The target is an SRPBCC family protein from Cyanophyceae, and the sequence used here may be only one domain of it. Proteins of this family typically fold around a deep, largely hydrophobic cavity.

Target sequence: MIFEQGIEINASATVVERCFTDLELMQLWLNPVLRCEPIGQWSTAIGGRSRFTIQIPLLKPSLKSVVVERSPGLVVWQFKGFFQGQDRWECRPLKEGTYLLNRFEFTVPNPIVQWGFQTFAARWTSADMQAQLRRLKQVAEREYINSGLHN

The site lies on the outside of a helical stretch running from Ile112 to Arg135, together with nearby loops. The loops offer mostly greasy side chains: Pro32, Val33, Ile56, Pro57, Leu58, Leu59 and Phe82. The helical side is more mixed. Trp124 presents a broad aromatic surface, Asp128 carries a negative charge, and Arg123, Arg134 and Arg135 carry positive ones.

The binder is a 72-residue minibinder made of three helices. In the starting design, the middle helix supplied most of the contacts. Its Trp25 met the target's Trp124, Thr125 and Asp128, while its Tyr29 reached the target's Ile54, Ile56, Leu59, Pro61 and Phe82. From the first helix, Lys11 formed a salt bridge with the target's Asp128.

Starting binder: MSVIEELVAAKERYPDDPEFSALGWQFFYVLGQYMYYVVTGSASEEFIEELKEELRELLRELREALEEIESQ

The structures and the outcomes below all come from computation, and none has been tested at the bench. Each variant was compared with the current lead, meaning the best design up to that point.

The first variant carried p.Ser21Thr/p.Gln33Phe, both in the middle helix. Its predicted affinity was higher, and both edits were carried into the new lead. Ser21 had only grazed the target's Asn31, Trp124 and Asp128, whereas Thr21 rested against the target's Pro32. Gln33 had lain on the target's Leu59 and Phe82; Phe33 lay instead on Ile112 and Val113. Phenylalanine probably suits these greasy neighbors better than a polar glutamine, but the binder also shifted on the target, and the two edits were not separated.

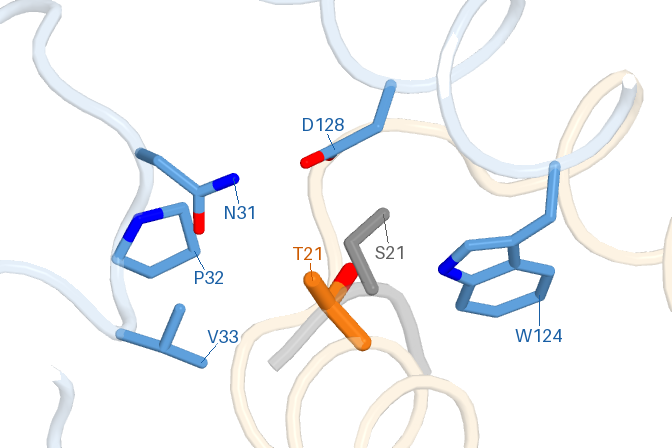
Close-up of p.Ser21Thr with the target's Asn31, Pro32, Val33, Trp124 and Asp128; the old side chain is gray, the new one orange and the target's residues blue. These views use one predicted model apiece and draw its polar contacts as dashes; the text counts only contacts that most of the models share.

The second variant changed one middle-helix residue, p.Gly24Val. Predicted binding was far weaker, and the lead stayed as it was. Gly24 had sat lightly against the target's Trp124. With valine there, the model could not settle on a reliable placement, so there are no new contacts to interpret. A likely reason is size: glycine has no side chain, and valine may need room that this spot lacks.

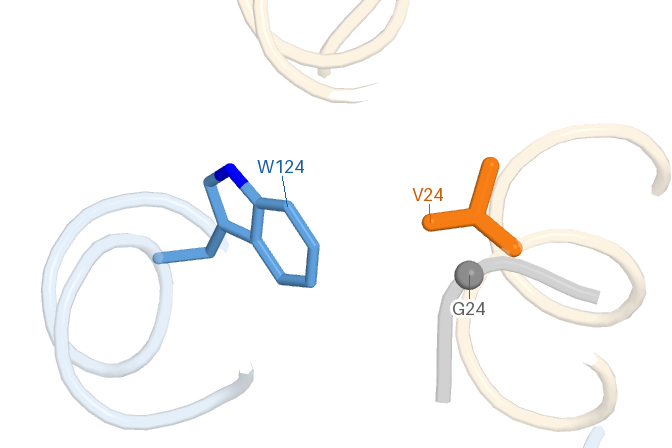
Close-up of p.Gly24Val beside the target's Trp124.

Next came p.Pro15Gln, in the loop between the first two helices. This variant was predicted to bind much more weakly, and it was set aside. The local contacts alone would have suggested the opposite. Pro15 had made only slight contact with the target's Ala131 and Arg135, while Gln15 lay against Ala131 and Arg134 and hydrogen-bonded to Arg134. Yet the binder shifted, the neighboring Asp16 lost its salt bridge with the target's Arg135, and Pro18 left the target's Pro32. Glutamine is more flexible than proline, which may have loosened the loop.

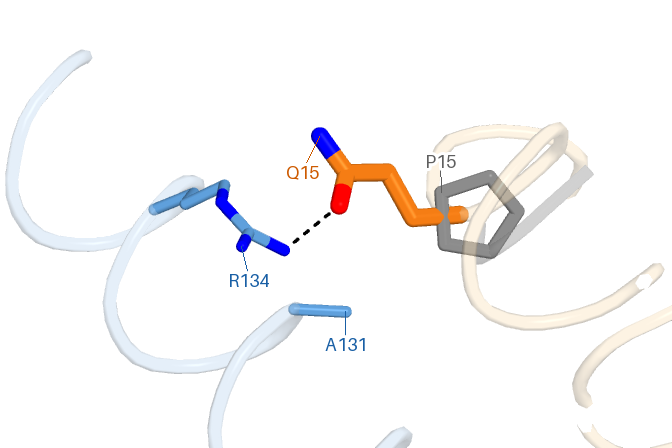
Close-up of p.Pro15Gln with the target's Ala131 and Arg134.

The fourth variant combined p.Lys11Arg/p.Gly24Glu/p.Gln26Lys/p.Leu31Thr. Predicted affinity was lower, so the current lead was kept. Arg11 preserved the salt bridge with the target's Asp128 but lost contact with Trp124 and came close to the target's Arg135, a like charge. Glu24 gained a hydrogen bond and packing with Trp124, and Lys26 added Val33 and Pro57 to the contact with Ile56 that Gln26 already had. Thr31, by contrast, held nothing steadily where Leu31 had covered the target's Phe120. The binder moved as well, and Asp16 again lost its bond to Arg135. The shorter, more polar threonine may explain part of the loss, though four edits made together cannot be ranked.

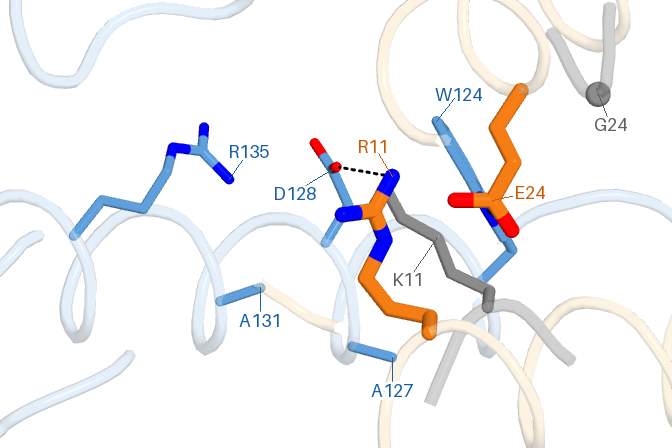
Close-up of p.Lys11Arg and p.Gly24Glu with the target's Trp124, Ala127, Asp128, Ala131 and Arg135.

A variant with p.Glu12Ile/p.Ala22Asp followed, one edit in the first helix and one in the second. It was expected to reduce affinity, and neither edit was kept. Residue 12 brushed the target's Ala127 before and after, and residue 22 likewise brushed Val33. The changes lay elsewhere: after a shift, Asp16 no longer touched the target's Arg135 and Pro18 no longer touched Pro32, while Lys11 gained Ala127 and Trp25 gained Asn31. The contacts at the edited positions do not account for the result.

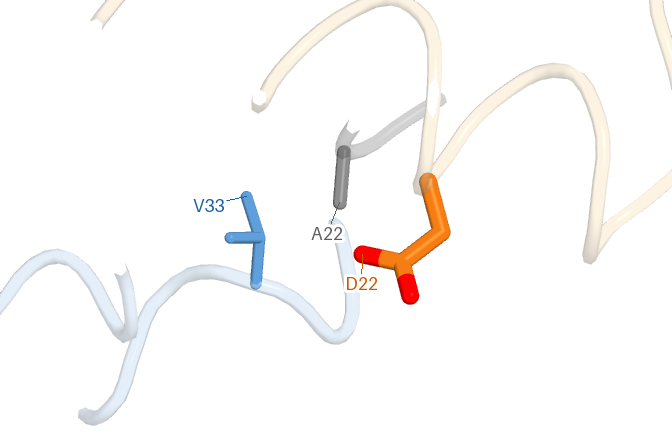
Close-up of p.Ala22Asp near the target's Val33.

The sixth variant made a single edit, p.Pro18Leu, near the start of the middle helix. Predicted binding was far stronger, and Leu18 became part of the lead. Pro18 had rested on the target's Pro32; Leu18 instead lay along Arg135. The whole binder settled differently. Glu12 now formed a salt bridge with the target's Arg123, Asp16 paired with Arg134 instead of Arg135, and Lys11 reached Ala127, although Phe28 lost Phe120. The added pairing of opposite charges at Arg123 may have contributed to the gain.

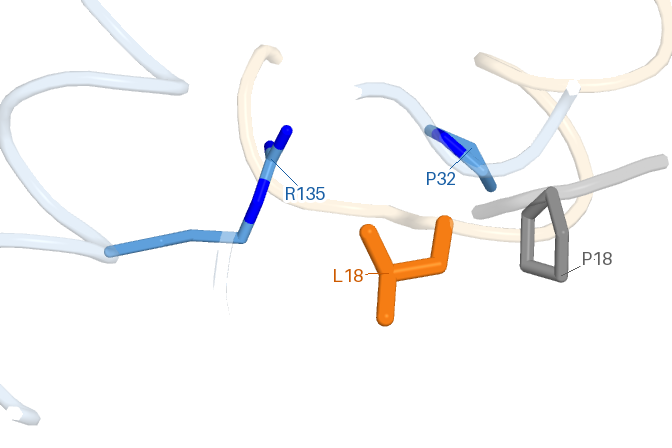
Close-up of p.Pro18Leu with the target's Pro32 and Arg135.

Four edits came together in p.Leu7Asn/p.Phe20Tyr/p.Val30Thr/p.Val39Glu. This variant was predicted to bind far more weakly, and the lead did not change. Asn7 still only skimmed the target's Trp124, as Leu7 had, and Tyr20 stayed on Trp124 like Phe20. Thr30 kept just a trace of Val30's contact with the target's Ile56. Glu39 remained against Ile112, where a charged side chain is a poor match for a greasy one. That mismatch is a plausible cause, but no variant tested it alone.

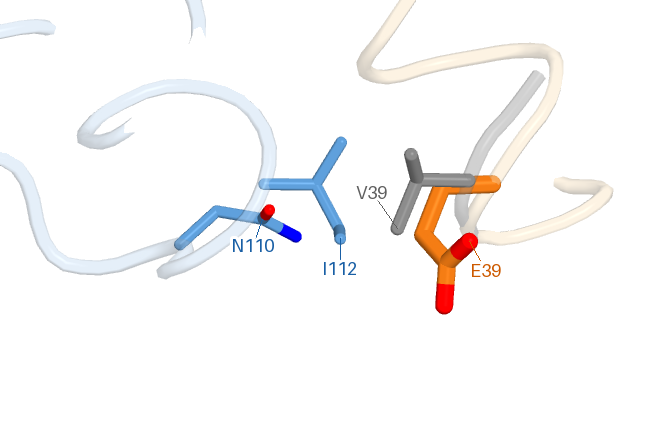
Close-up of p.Val39Glu with the target's Asn110 and Ile112.

The variant p.Lys11Leu/p.Trp25Thr altered two residues that had both met the target's Asp128. Its predicted affinity was essentially unchanged, and the edits were not adopted. Leu11 kept the packing on Trp124, Ala127 and Asp128 but gave up the salt bridge. Thr25 lost the broad contact that Trp25 had made with Trp124, Thr125 and Asp128, yet it stayed on Asn31 and Val33 and hydrogen-bonded to Asn31 and Trp124. Elsewhere, the salt bridge to the target's Arg123 passed from Glu12 to Glu5. Replacement contacts of this kind may have offset the losses.

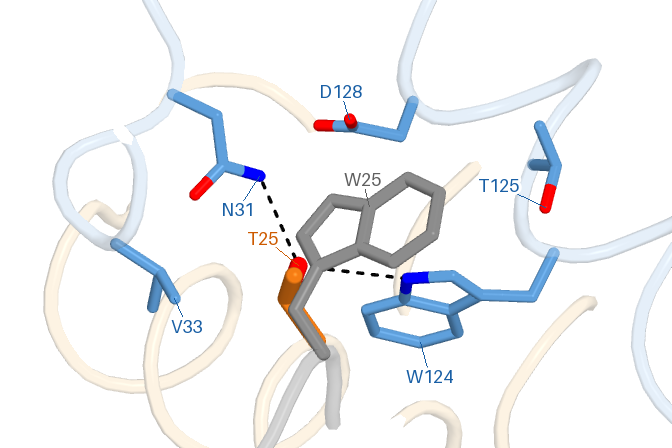
Close-up of p.Trp25Thr with the target's Asn31, Val33, Trp124, Thr125 and Asp128.

In the third helix, p.Glu54Ala was tried alone. It made almost no difference to predicted binding, and Glu54 was retained. Glu54 had lain on the target's Pro57 and Leu58, while the smaller Ala54 only grazed Leu58. The binder's Phe47 picked up contact with Leu58, which may have made up for the trimmed side chain.

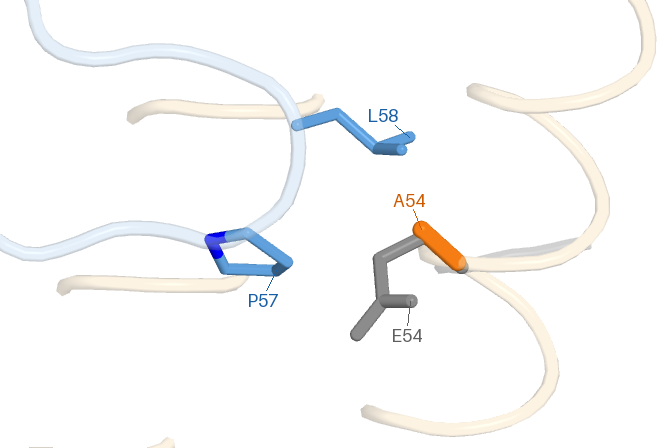
Close-up of p.Glu54Ala with the target's Pro57 and Leu58.

The tenth variant, p.Ala22Arg/p.Trp25Thr, also came out about level with the lead in predicted affinity, so the lead stayed in place. Arg22 kept Ala22's contact with the target's Pro32 and added Val33. Thr25 held Asn31 and Val33, with a hydrogen bond to Asn31, but lost Trp25's contacts with Trp124, Thr125 and Asp128. The longer arginine may have balanced some of what the smaller threonine gave up.

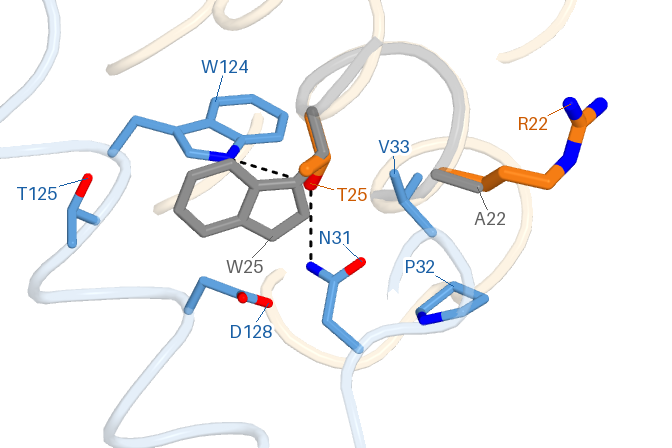
Close-up of p.Trp25Thr and p.Ala22Arg with the target's Asn31, Pro32, Val33, Trp124, Thr125 and Asp128.

Another four-part variant was p.Val8Thr/p.Ala22Arg/p.Gly32Phe/p.Tyr36Glu. It was predicted to bind more tightly, and all four edits entered the lead. Thr8 stayed on the target's Arg123, and Arg22 on Pro32. The clearest new contact came from Phe32, which covered the target's Phe82, Val108 and Val113, where Gly32 had only grazed Val113. Glu36 made lighter contact with Val113 than Tyr36 had. A large aromatic side chain on a greasy patch is the likeliest source of the gain, though the edits were not tested separately.

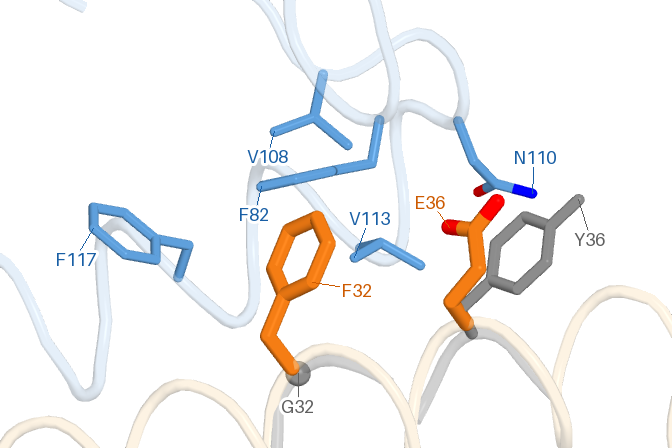
Close-up of p.Gly32Phe and p.Tyr36Glu with the target's Phe82, Val108, Asn110, Val113 and Phe117.

Two middle-helix edits made up p.Thr21Ser/p.Glu36Pro. Predicted binding was weaker, and the lead was unchanged. Ser21 slipped off the target's Pro32 and only skimmed Asn31, Trp124 and Asp128. Pro36 actually touched Asn110 and Val113 more firmly than Glu36 had, but Val30 lost the target's Ile56 and Trp25 lost Asn31. Proline tends to disrupt a helix when placed within it, which could explain those losses.

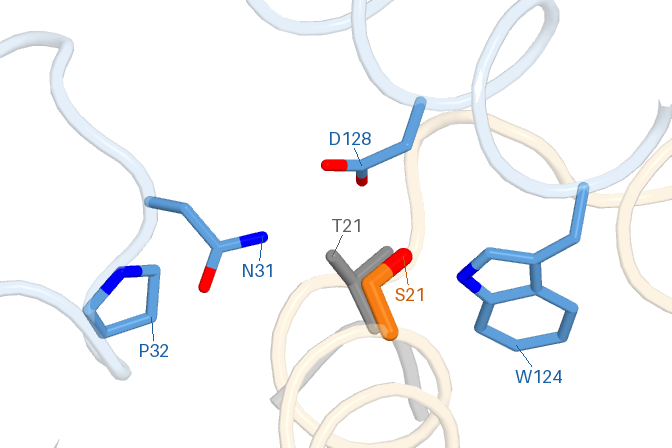
Close-up of p.Thr21Ser with the target's Asn31, Pro32, Trp124 and Asp128.

The variant p.Gly24Tyr/p.Tyr37Trp placed a large aromatic residue at position 24 and exchanged one for another at 37. It was expected to hurt binding badly, and both edits were dropped. Tyr24 packed on the target's Trp124 and hydrogen-bonded to it, while Trp37 kept Tyr37's contact with Leu59. In exchange, Phe20 lost Trp124, Lys11 lost Ala127 and Thr8 lost Arg123. Tyrosine's bulk may have crowded out these neighbors.

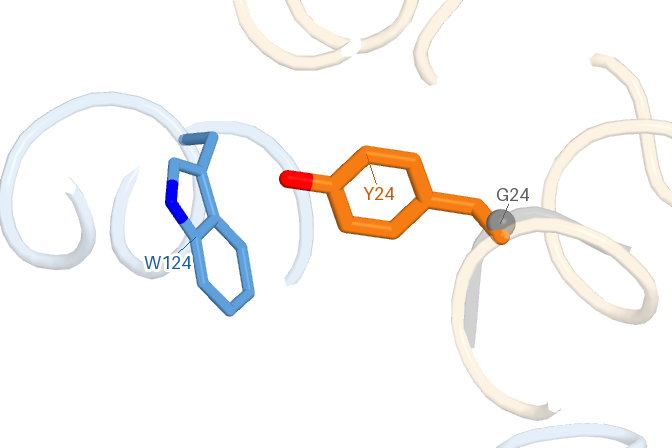
Close-up of p.Gly24Tyr with the target's Trp124.

With p.Phe20Tyr/p.Phe28Leu, predicted affinity held roughly steady, and the lead kept both phenylalanines. Tyr20 remained on the target's Trp124, and Leu28 remained on Ala121 and Trp124, just as the original residues had. All four side chains are large and at least partly greasy, which fits the small effect.

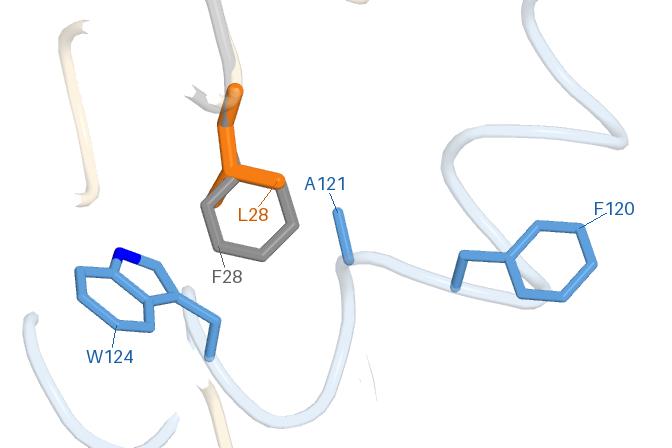
Close-up of p.Phe28Leu with the target's Phe120, Ala121 and Trp124.

The variant p.Leu18Phe/p.Met35Arg was predicted to bind far more weakly, and the lead remained in place. Phe18 swung from the target's Arg135 to Pro32 and Val33, and Arg35 lost Met35's packing on Gly116, only brushing Asn110. The binder shifted, costing Phe20 its hold on Trp124 and both Thr21 and Arg22 their contact with Pro32. Phenylalanine's larger ring may have forced the shift, but the arginine could equally be responsible.

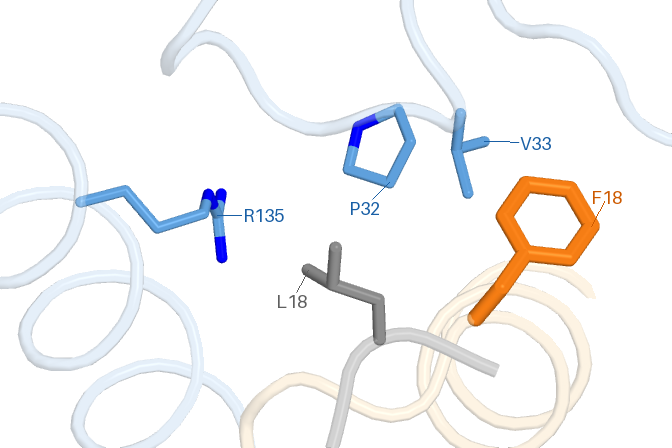
Close-up of p.Leu18Phe with the target's Pro32, Val33 and Arg135.

In the third helix, p.Ala65Val left predicted binding about the same, and Ala65 was kept. Neither side chain had a steady contact with the target. An edit this far from the interface would be expected to matter little.

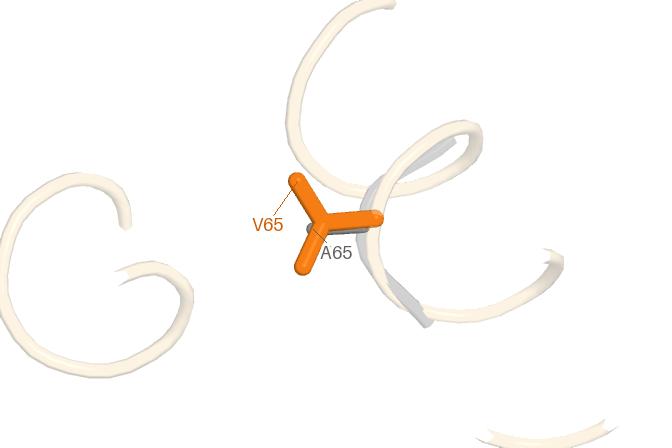
Close-up of p.Ala65Val, with no target residue near enough to be drawn.

The variant p.Leu7Glu/p.Gly24Asn/p.Phe32Leu/p.Leu51Gln spread its edits over all three helices. Predicted affinity was far lower, and none was carried forward. Glu7 lost Leu7's light touch on the target's Trp124, while Asn24 packed on that same residue. Leu32 kept Val113 but gave up Phe82 and Val108, and Gln51 barely met Leu58, which Leu51 had covered. Phe20 also lost Trp124. Less greasy surface at 32 and 51 may have contributed, but the edits cannot be told apart.

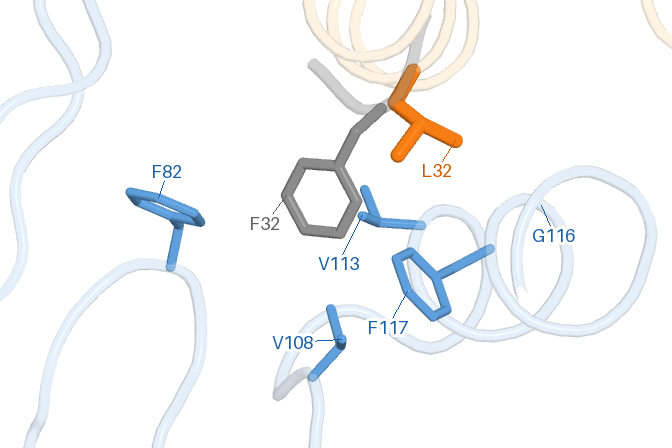
Close-up of p.Phe32Leu with the target's Phe82, Val108, Val113, Gly116 and Phe117.

The best design overall was therefore the lead set by the eleventh variant. It combines p.Val8Thr/p.Pro18Leu/p.Ser21Thr/p.Ala22Arg/p.Gly32Phe/p.Gln33Phe/p.Tyr36Glu, and its predicted affinity is far higher than the starting design's.

Final binder: MSVIEELTAAKERYPDDLEFTRLGWQFFYVLFFYMEYVVTGSASEEFIEELKEELRELLRELREALEEIESQ

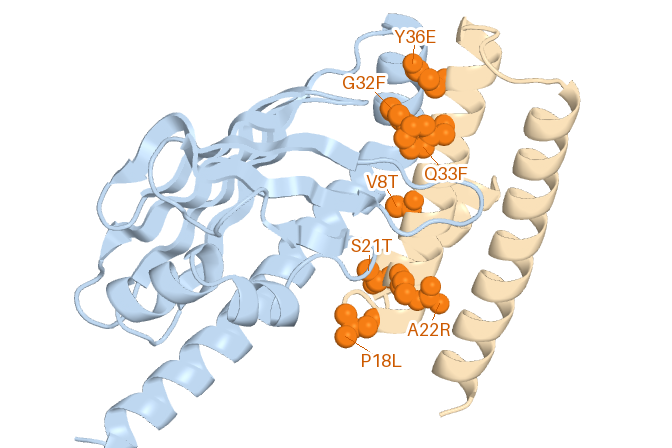
The whole final complex, with the target in pale blue, the binder in pale orange and the side chains that differ from the start as orange spheres.

Taken together, the predictions favor a binder whose middle helix lays greasy side chains across this target. Large aromatics look best at 32 and 33, facing the target's Ile56, Leu59, Phe82, Val108 and Val113, although they always arrived or left alongside other edits. Leucine at 18 has the firmest support, since it was tested alone. Position 24 favors glycine: valine alone was far worse, and glutamate, tyrosine and asparagine all appeared in weaker variants, even where they gained contacts with the target's Trp124. Proline at 15 also seems worth keeping.

Opposite charges suit the rim, with Glu12 and Asp16 facing the target's Arg123 and Arg134. The salt bridge from Lys11 to Asp128 seems replaceable, as does Trp25, at least in the combinations tried. Phe20 and Phe28 tolerated similar greasy or aromatic substitutes. More tentatively, the predictions advise against a charge at 35 or 39, proline at 36, and a polar residue at 51. Above all, they caution that a new contact helps little if it costs the binder its overall placement.